Mutating a minibinder against an Actinomadura craniellae sensor domain-containing protein

Target sequence: MAGVLSAGLVLGLPACAAETHGGQTATETAGSASGSASPQVRQVGGGTAGFTLDLPAGWTPVDPATDQSALVRTTFGITTAPQPELLTEIMKEAQEQGGAYALDPASANGDYAAHLSALCSSAGLLGNSIEALKNSTRNLAPSYGAENLQIADVTVAGKPGIRITYARNRKDGIAENVTEIKTPAPGDKSCNLSLTARQGSPIADLDRIIQSFRPE

Starting binder, 93 residues: MTLFEFVQKIGEKYGLDKSSYEDDFVYIILMKLLLDEGIKNEKKIDPKSKDFDPIDIFEKIQVNVENEEEEDEIIDFFVERLLKVLKERRKNK

A model of the two together, with the target as the first chain:
């Protein structure tokens, strides 16, 4: 008698999914049977990374530790860092652990674009329970100049997580809005997705990117 | 100052106040290193205890400095050490 509940809850049908991709997406209902007219979605993560994430069309993966372009280096704060080598060494360590970085070139304004990072890493002694993640977030946020910090419980790929939003001003004068997702992960790890854009230039696909974040 | 205040000063001075790519990763590594050293120096902290709370311990651990000049020197020393640790990890991979 209780098996009827799941059938009544399929309310989130994406009836307008074709509108975001134009009329060329008529064959996408089967997912893998698309006739290639669909915008190219690129997945990052996988393997030993501990997560997968779908990048919207136009977003590109980058390697900020080695990329020499002004767009990448300024977007990820390397150009203005007092000690850029420390920052790039940390980025290399994150990438060795399967971390991913990407930006949206279409959002570029000067040498800054909307961007993201995703990483699953050891939480160490800070802990990875929901309450530990909230506590570490509150205690660390002043260190990166967070203003109007908000932390909420969310569900991420069917698992508990937290959603974090704040504003900040970079030392080079760029004003940013940040949205983060943090989730507990097996093996005393946590997974973090961070999405950032210039204030006044929001990420159009923000919620779609977040919904594609699948910690394992 | 507290350990959290010390971490903040490192971030402010060295631009570890970050781009969005590394919200907690830089500070997790930094806090992990500092917490490990703090536990070595705090006789009453037992990380296996049921009462262990890492956040509370960060508030209790003090970094003693006498003035701003000494503070800057300690910050610079720690950052140089952190950089050496990160580079050494990569050589061993």
């Amino acid at each position: 008698m209780a098996g009827v509940l799941s059938a009544g809850l399929v309310l989130g049908l994406p009836a307008c999914a074709a509108e975001t991709h134009g009329g060329q997406t008529a064959t996408e209902t089967a997912g893998s049977a698309s006739g290639s007219a669909s915008p190219q979605v690129r997945q990052v993560g996988g393997g030993t990374a501990g997560f997968t994430l779908d990048l919207p069309a136009g977003w590109t993966p980058v390697d900020p530790a080695t990329d020499q372009s002004a767009l990448v280096r300024t977007t990820f704060g390397i150009t203005t860092a007092p000690q850029p080598e420390l920052l790039t060494e940390i980025m290399k360590e994150a990438q060795e652990q399967g971390g991913a970085y990407a930006l949206d070139p279409a959002s570029a304004n000067g040498d800054y674009a909307a961007h993201l990072s995703a990483l699953c890493s050891s939480a160490g002694l800070l802990g990875n329970s929901i309450e530990a993640l909230k506590n570490s977030t509150r205690n660390l946020a002043p260190s990166y100049g967070a203003e109007n910090l908000q932390i909420a419980d969310v569900t991420v790929a069917g698992k508990p997580g937290i959603r974090i939003t704040y504003a900040r001003n970079r030392k080079d004068g760029i004003a940013e809005n940040v949205t983060e997702i943090k989730t507990p992960a097996p093996g005393d790890k946590s997974c973090n997705l961070s999405l950032t854009a210039r204030q006044g230039s929001p990420i159009a696909d923000l919620d779609r990117i977040i919904q594609s974040f699948r910690p394992e | 100052m507290t350990l959290f205040e010390f971490v903040q000063k490192i971030g402010e001075k060295y631009g570890l106040d970050k781009s969005s790519y590394e919200d907690d990763f830089v500070y997790i590594i930094l806090m992990k290193l500092l917490l490990d050293e703090g536990i070595k120096n705090e006789k009453k902290i037992d990380p296996k205890s049921k009462d262990f709370d890492p956040i509370d311990i960060f508030e209790k651990i003090q970094v003693n400095v006498e003035n701003e000049e000494e503070e800057d020197e300690i910050i610079d020393f720690f950052v140089e050490r952190l950089l050496k640790v990160l580079k050494e990890r990569r050589k061993n991979k």

The site combined target strands with two flanking helical regions. One offered nonpolar Leu86 and Ile90 among acidic Glu85, Glu89 and Glu93; the other offered Leu140 and Tyr144, with Leu125 and Leu126 on a preceding loop. All structures and outcomes here were computed, with no experiment behind them. Below, residues belong to the binder unless marked as the target's.

1. The first trial put aspartate in place of Tyr14, arginine in place of Ser20, lysine in place of Phe25 and phenylalanine in place of Leu82. Predicted binding was far down. No reliable pose emerged. Phe25 had rested against target Leu119, so a charge there may have been costly, though no mutation was isolated.

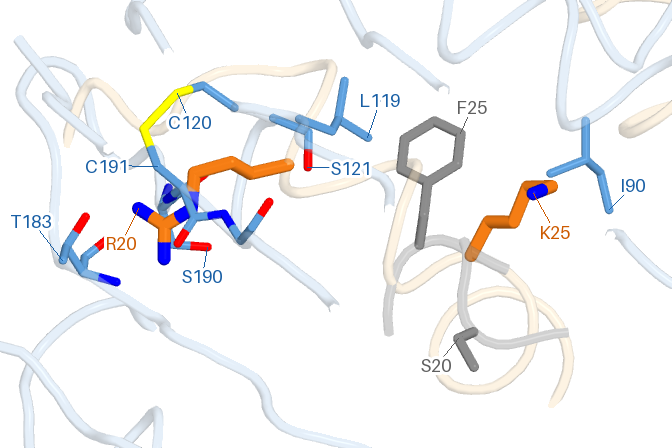
Arg20 and Lys25 overlaid on the earlier pose near target Ile90 and Leu119, with old side chains gray, new ones orange and target residues blue. Here and below, any dashes link polar atoms that lie close in one sampled model; some don't hold up in repeat predictions, and the text doesn't count them.

2. With lysine in place of Arg90, the computed verdict was detrimental. Arginine had formed a salt bridge with target Glu89 and a hydrogen bond to its backbone; the variant could not be placed confidently. Lysine kept the charge, suggesting that arginine's reach and multiple hydrogen-bond donors mattered.

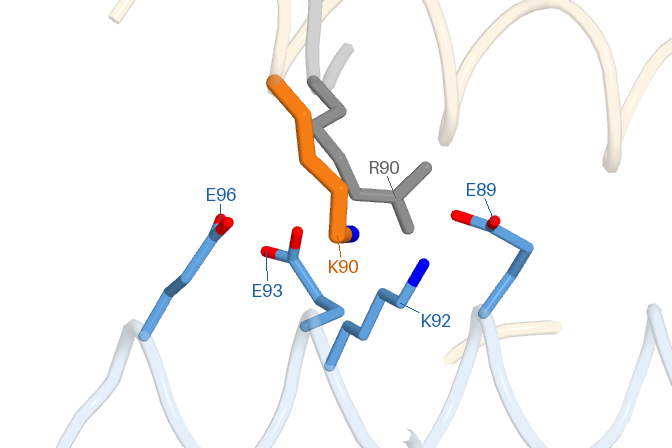
Lysine in place of Arg90, with target Glu89, Lys92 and Glu93.

3. For glutamate in place of Lys13, aspartate in place of Glu22 and arginine in place of Leu35, the prediction was a large loss of affinity. The pose became uncertain. The first two positions had only grazed the target, whereas Leu35 had met target Leu125, making a charge at that nonpolar contact a plausible culprit.

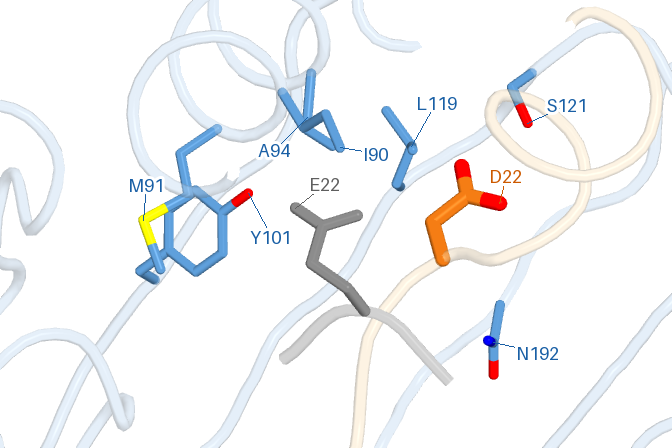
Aspartate in place of Glu22, overlaid on the earlier pose near target Ile90 and Ala94.

4. Proline in place of Leu16 left predicted binding flat. Leucine had touched target Leu86, while proline only brushed target Arg168 in a shifted pose. New hydrogen bonds from Asp17 to target Thr80 and the target Lys171 backbone may have compensated. The mutation was not kept.

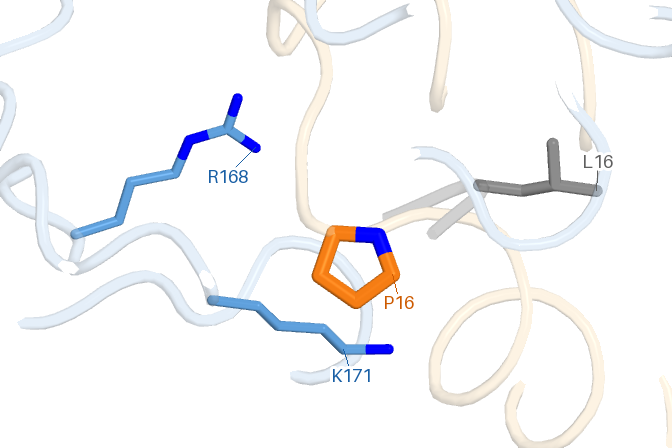
Proline in place of Leu16 near target Arg168 and Lys171, with the old binder overlaid on the new pose.

5. Leucine in place of both Tyr14 and Ile55, with serine in place of Leu86, was computed to be strongly detrimental. No dependable pose remained. Binder Leu86 had lain against target Glu89 and Ile90, a surface that small, polar serine would probably cover poorly, though all three mutations altered contacts.

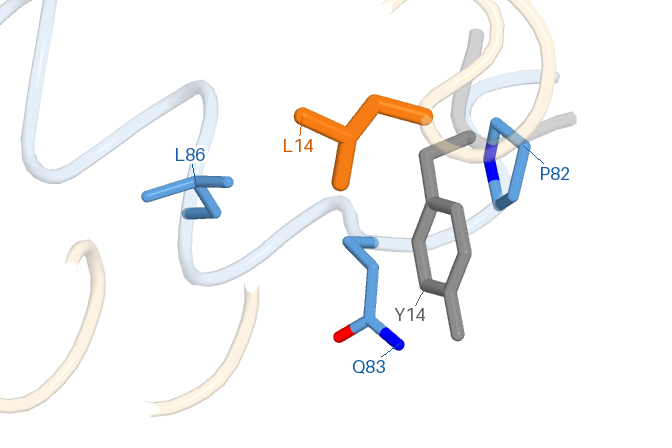
Leucine in place of Tyr14, with target Pro82, Gln83 and Leu86.

6. Alanine in place of Tyr21 gave a predicted gain of affinity. Tyrosine had contacted target Tyr101, whereas alanine had no steady partner and the pose shifted. Lost contact does not explain a gain; perhaps the ring had obstructed a better fit. This became the working design.

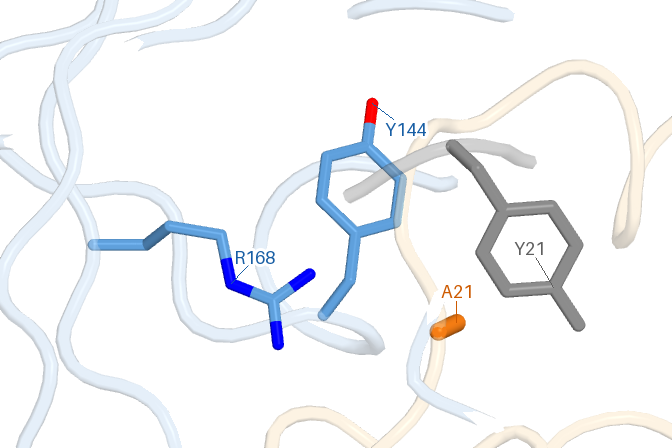
Alanine in place of Tyr21 near target Tyr144 and Arg168, with the old binder overlaid on the new pose.

7. With leucine in place of both Lys18 and Phe58, and isoleucine in place of Leu86, predicted binding was far down. The binder had no convincing placement. Lys18 had met target Tyr144, Phe58 target Leu126, and Leu86 target Ile90. Two mutations preserved hydrophobicity, so either shape or the lost lysine may have mattered.

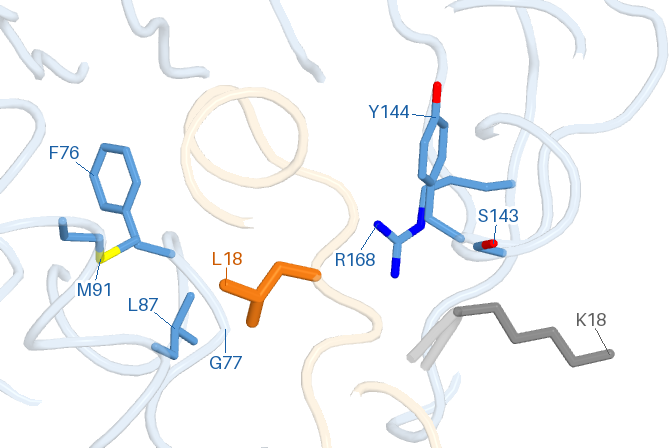
Leucine in place of Lys18, overlaid on the earlier pose near target Tyr144 and Arg168.

8. Next came lysine in place of both Phe4 and Leu86, asparagine in place of Asp17 and valine in place of Ile39. The computed verdict was strongly detrimental, with no trustworthy pose. Phe4 had covered target Leu140 and Leu86 target Ile90, nonpolar partners that probably suited lysine poorly.

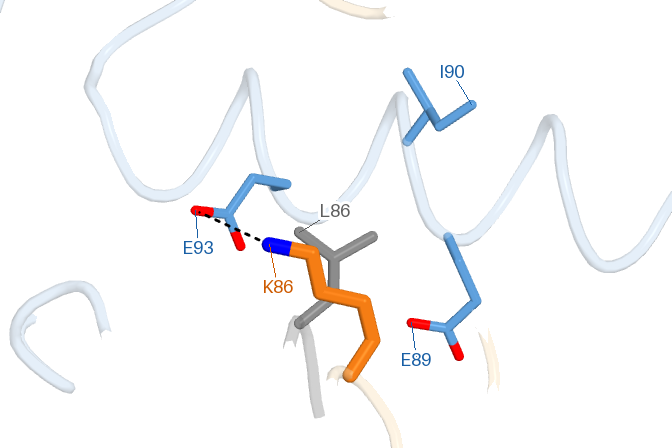
Lysine in place of binder Leu86, with target Glu89, Ile90 and Glu93.

9. Aspartate in place of Ser19, tyrosine in place of Glu22 and isoleucine in place of Arg90 brought a predicted loss of affinity. In a shifted pose, Tyr22 reached target Leu87 and Ile90, but position 90 lost its salt bridge to target Glu89. That fitted the earlier hint that arginine mattered there.

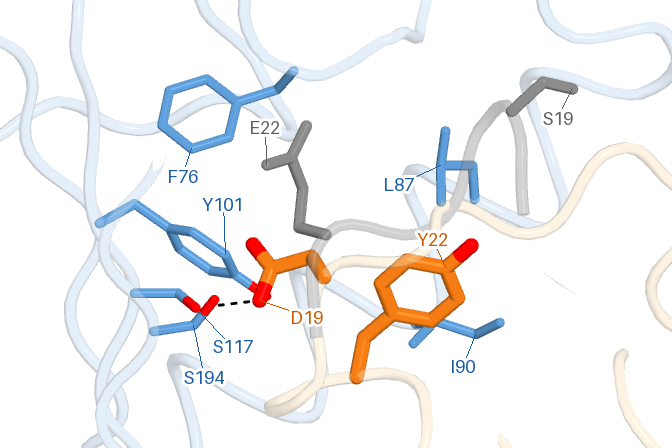
New Tyr22 and Asp19 near target Phe76, Leu87 and Ile90, with the old binder overlaid on the new pose.

10. For alanine in place of Gln8, predicted binding was flat. The pose moved and alanine settled against target Ser143, which glutamine had only skimmed. The amide seemed dispensable, but the working design kept Gln8.

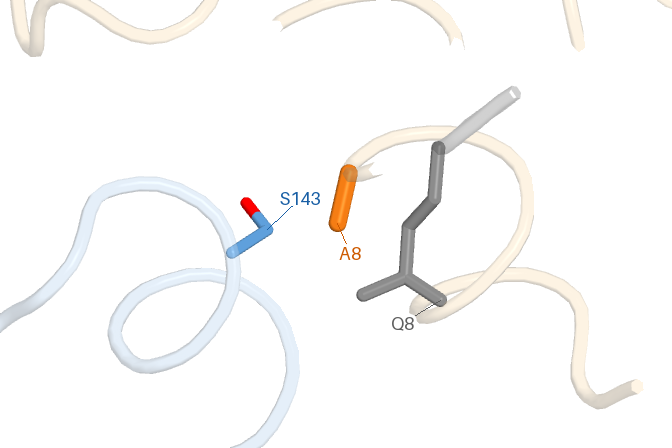
Alanine in place of Gln8, beside target Ser143.

11. Tyrosine in place of Ile10, methionine in place of Ile29, valine in place of Ile55 and phenylalanine in place of Ile57 were together computed to be detrimental. Tyr10 reached target Leu86 as the pose shifted, but Tyr14 and Leu16 left it, and position 57 lost target Leu125. The losses apparently outweighed the additions.

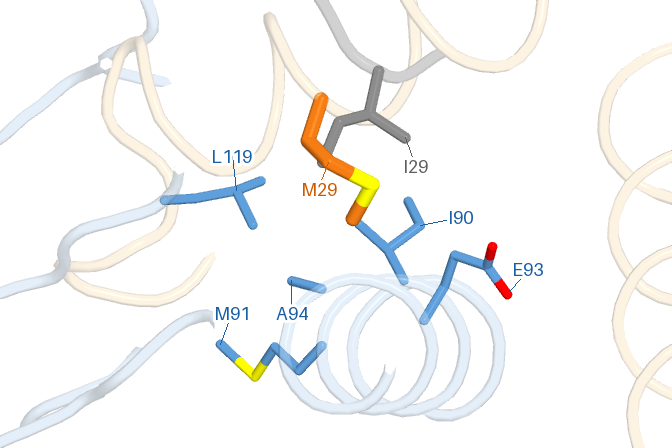
Methionine in place of Ile29, with target Ile90, Ala94 and Leu119.

12. This trial put leucine in place of Asp17, aspartate in place of Phe25, isoleucine in place of Phe52 and valine in place of Asp53. The prediction was a large loss of affinity, without a reliable pose. A charge facing target Leu119 was again suspect, although Phe52 had also contacted target Leu5 and Leu125.

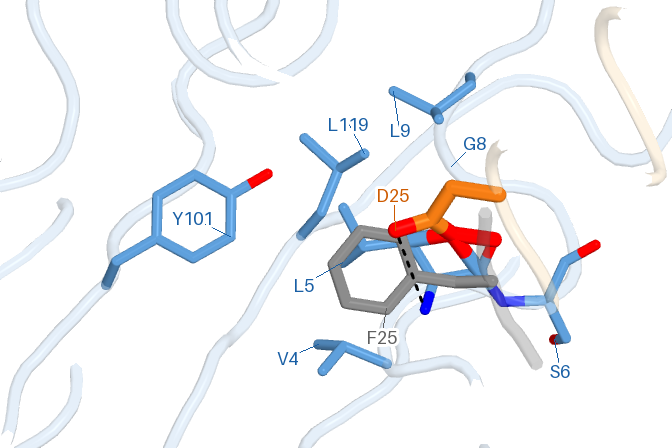
Aspartate in place of Phe25, with target Leu5, Tyr101 and Leu119.

13. With leucine in place of Phe4, threonine in place of Ser19 and methionine in place of Lys50, predicted binding was up. Leu4 retained target Asn139 and Met50 had no steady contact. Thr19, unlike serine, sat against target Gly77 and Ala81, and the shifted pose brought Lys18 onto target Lys171. That added packing may have helped. All three mutations were carried forward.

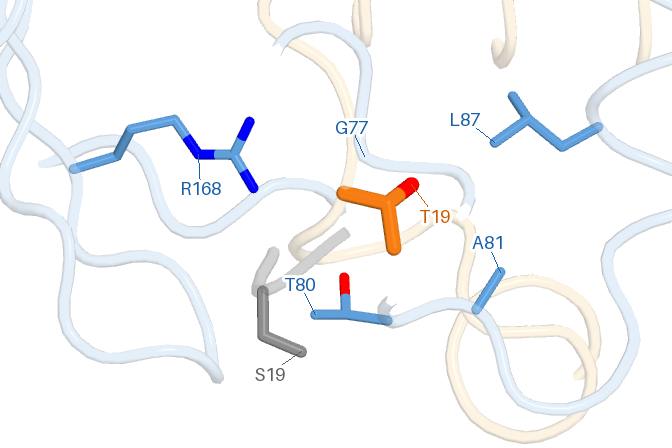
Threonine in place of Ser19 near target Gly77 and Ala81, with the old binder overlaid on the new pose.

14. For isoleucine in place of Phe25, Ser49 and Leu83, plus glutamate in place of Met50, the computed verdict was beneficial. Ile25 kept the strand contacts from target Ser117 to Leu119 and added target Asn192. Ile49 newly engaged target Leu125, which Glu50 grazed, and Ile83 stayed on target Leu86. Better nonpolar coverage was a plausible reason, and all four joined the working design.

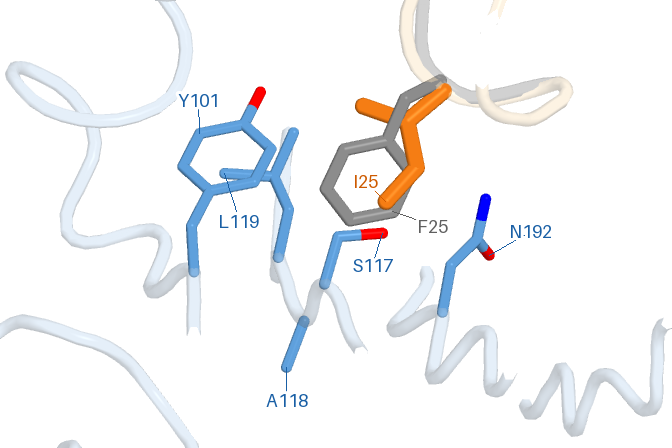
Isoleucine in place of Phe25, with target Ser117, Leu119 and Asn192.

15. Tyrosine in place of Asp17 gave a predicted loss of affinity. The ring leaned on target Ser143 and Tyr144, where aspartate had made only light contact. However, hydrogen bonds from Asp24 to target Tyr144 and from Tyr27 to the target Ser143 backbone disappeared, probably a poor trade.

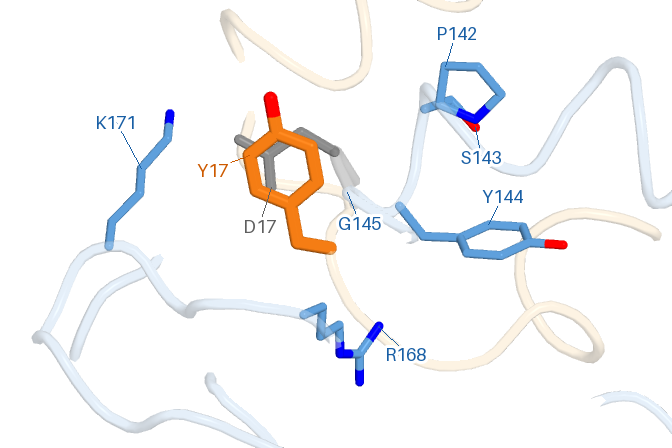
Tyrosine in place of Asp17 near target Ser143 and Tyr144, with the old binder overlaid on the new pose.

16. With lysine in place of Ile45, predicted binding was far down. Neither side chain steadily touched the target, so direct contacts offered no explanation. The pose shifted, separating Leu16 from target Leu87 and Asp24 from target Tyr144. Ile45 may have supported the binder's own fold.

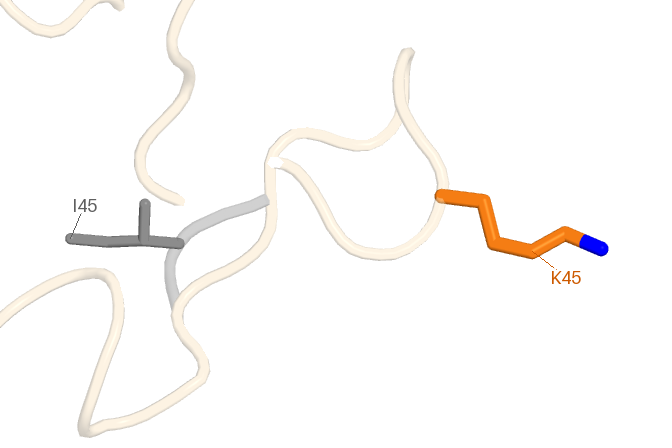
Lysine in place of Ile45, with the old binder overlaid on the new pose and no target residue close enough to draw.

17. Valine in place of Glu22, lysine in place of Asp23, methionine in place of Tyr27 and alanine in place of Lys87 were together computed to be strongly detrimental. Position 27 lost its packing on target Leu140 and its hydrogen bond to the target Ser143 backbone, while position 87 lost a salt bridge to target Glu85. Either loss could have contributed.

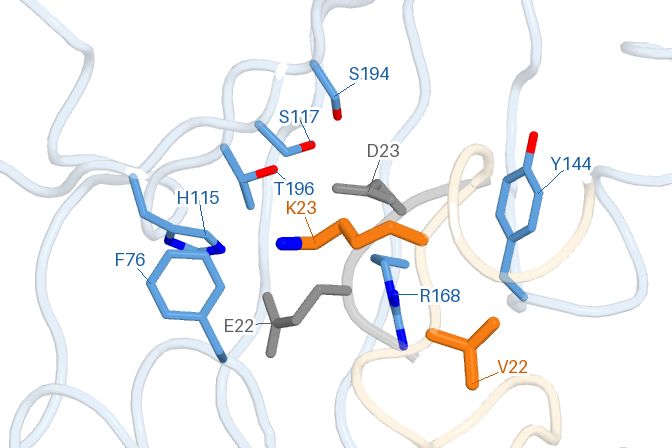
Valine in place of Glu22 and lysine in place of Asp23, with target Phe76, Tyr144 and Arg168.

The best design came from trial 14 and was predicted to bind far better than the start, with a confidently modelled interface. Its new residues were Leu4, Thr19, Ala21, Ile25, Ile49, Glu50 and Ile83.

Final sequence: MTLLEFVQKIGEKYGLDKTSAEDDIVYIILMKLLLDEGIKNEKKIDPKIEDFDPIDIFEKIQVNVENEEEEDEIIDFFVERLIKVLKERRKNK

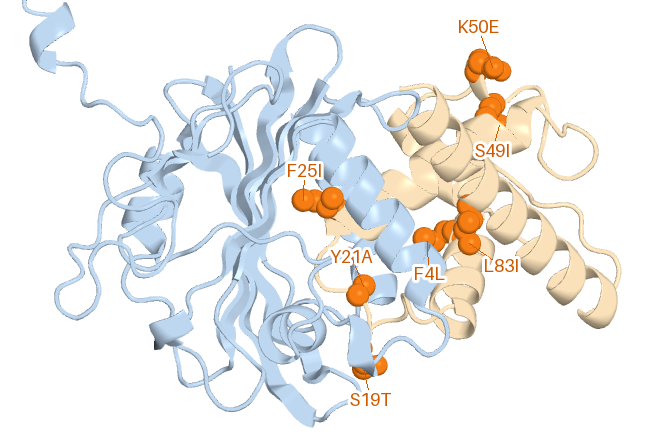
The final complex, with the target pale blue, the binder pale orange and side chains that differ from the start as orange spheres.

Overall, the predictions favored nonpolar side chains on the target's hydrophobic patches: Ile25 and Ile29 on target Leu119; Leu35, Ile49 and Ile57 on target Leu125; Phe58 on target Leu126 and Leu140; and Ile83 on target Leu86. Around these, the favored design had hydrogen bonds from Asp24 and aromatic Tyr27 to target Tyr144 and Ser143, and basic Lys87, Arg89, Arg90 and Lys93 facing the target's glutamates.

Single mutations gave the clearest preferences: small alanine over tyrosine at 21, arginine over lysine at 90, aspartate over tyrosine at 17, and isoleucine over lysine at 45. Less certainly, because the mutations came in groups, the predictions argued against a charge at 25 or 35 and against replacing Tyr27 or binder Leu86.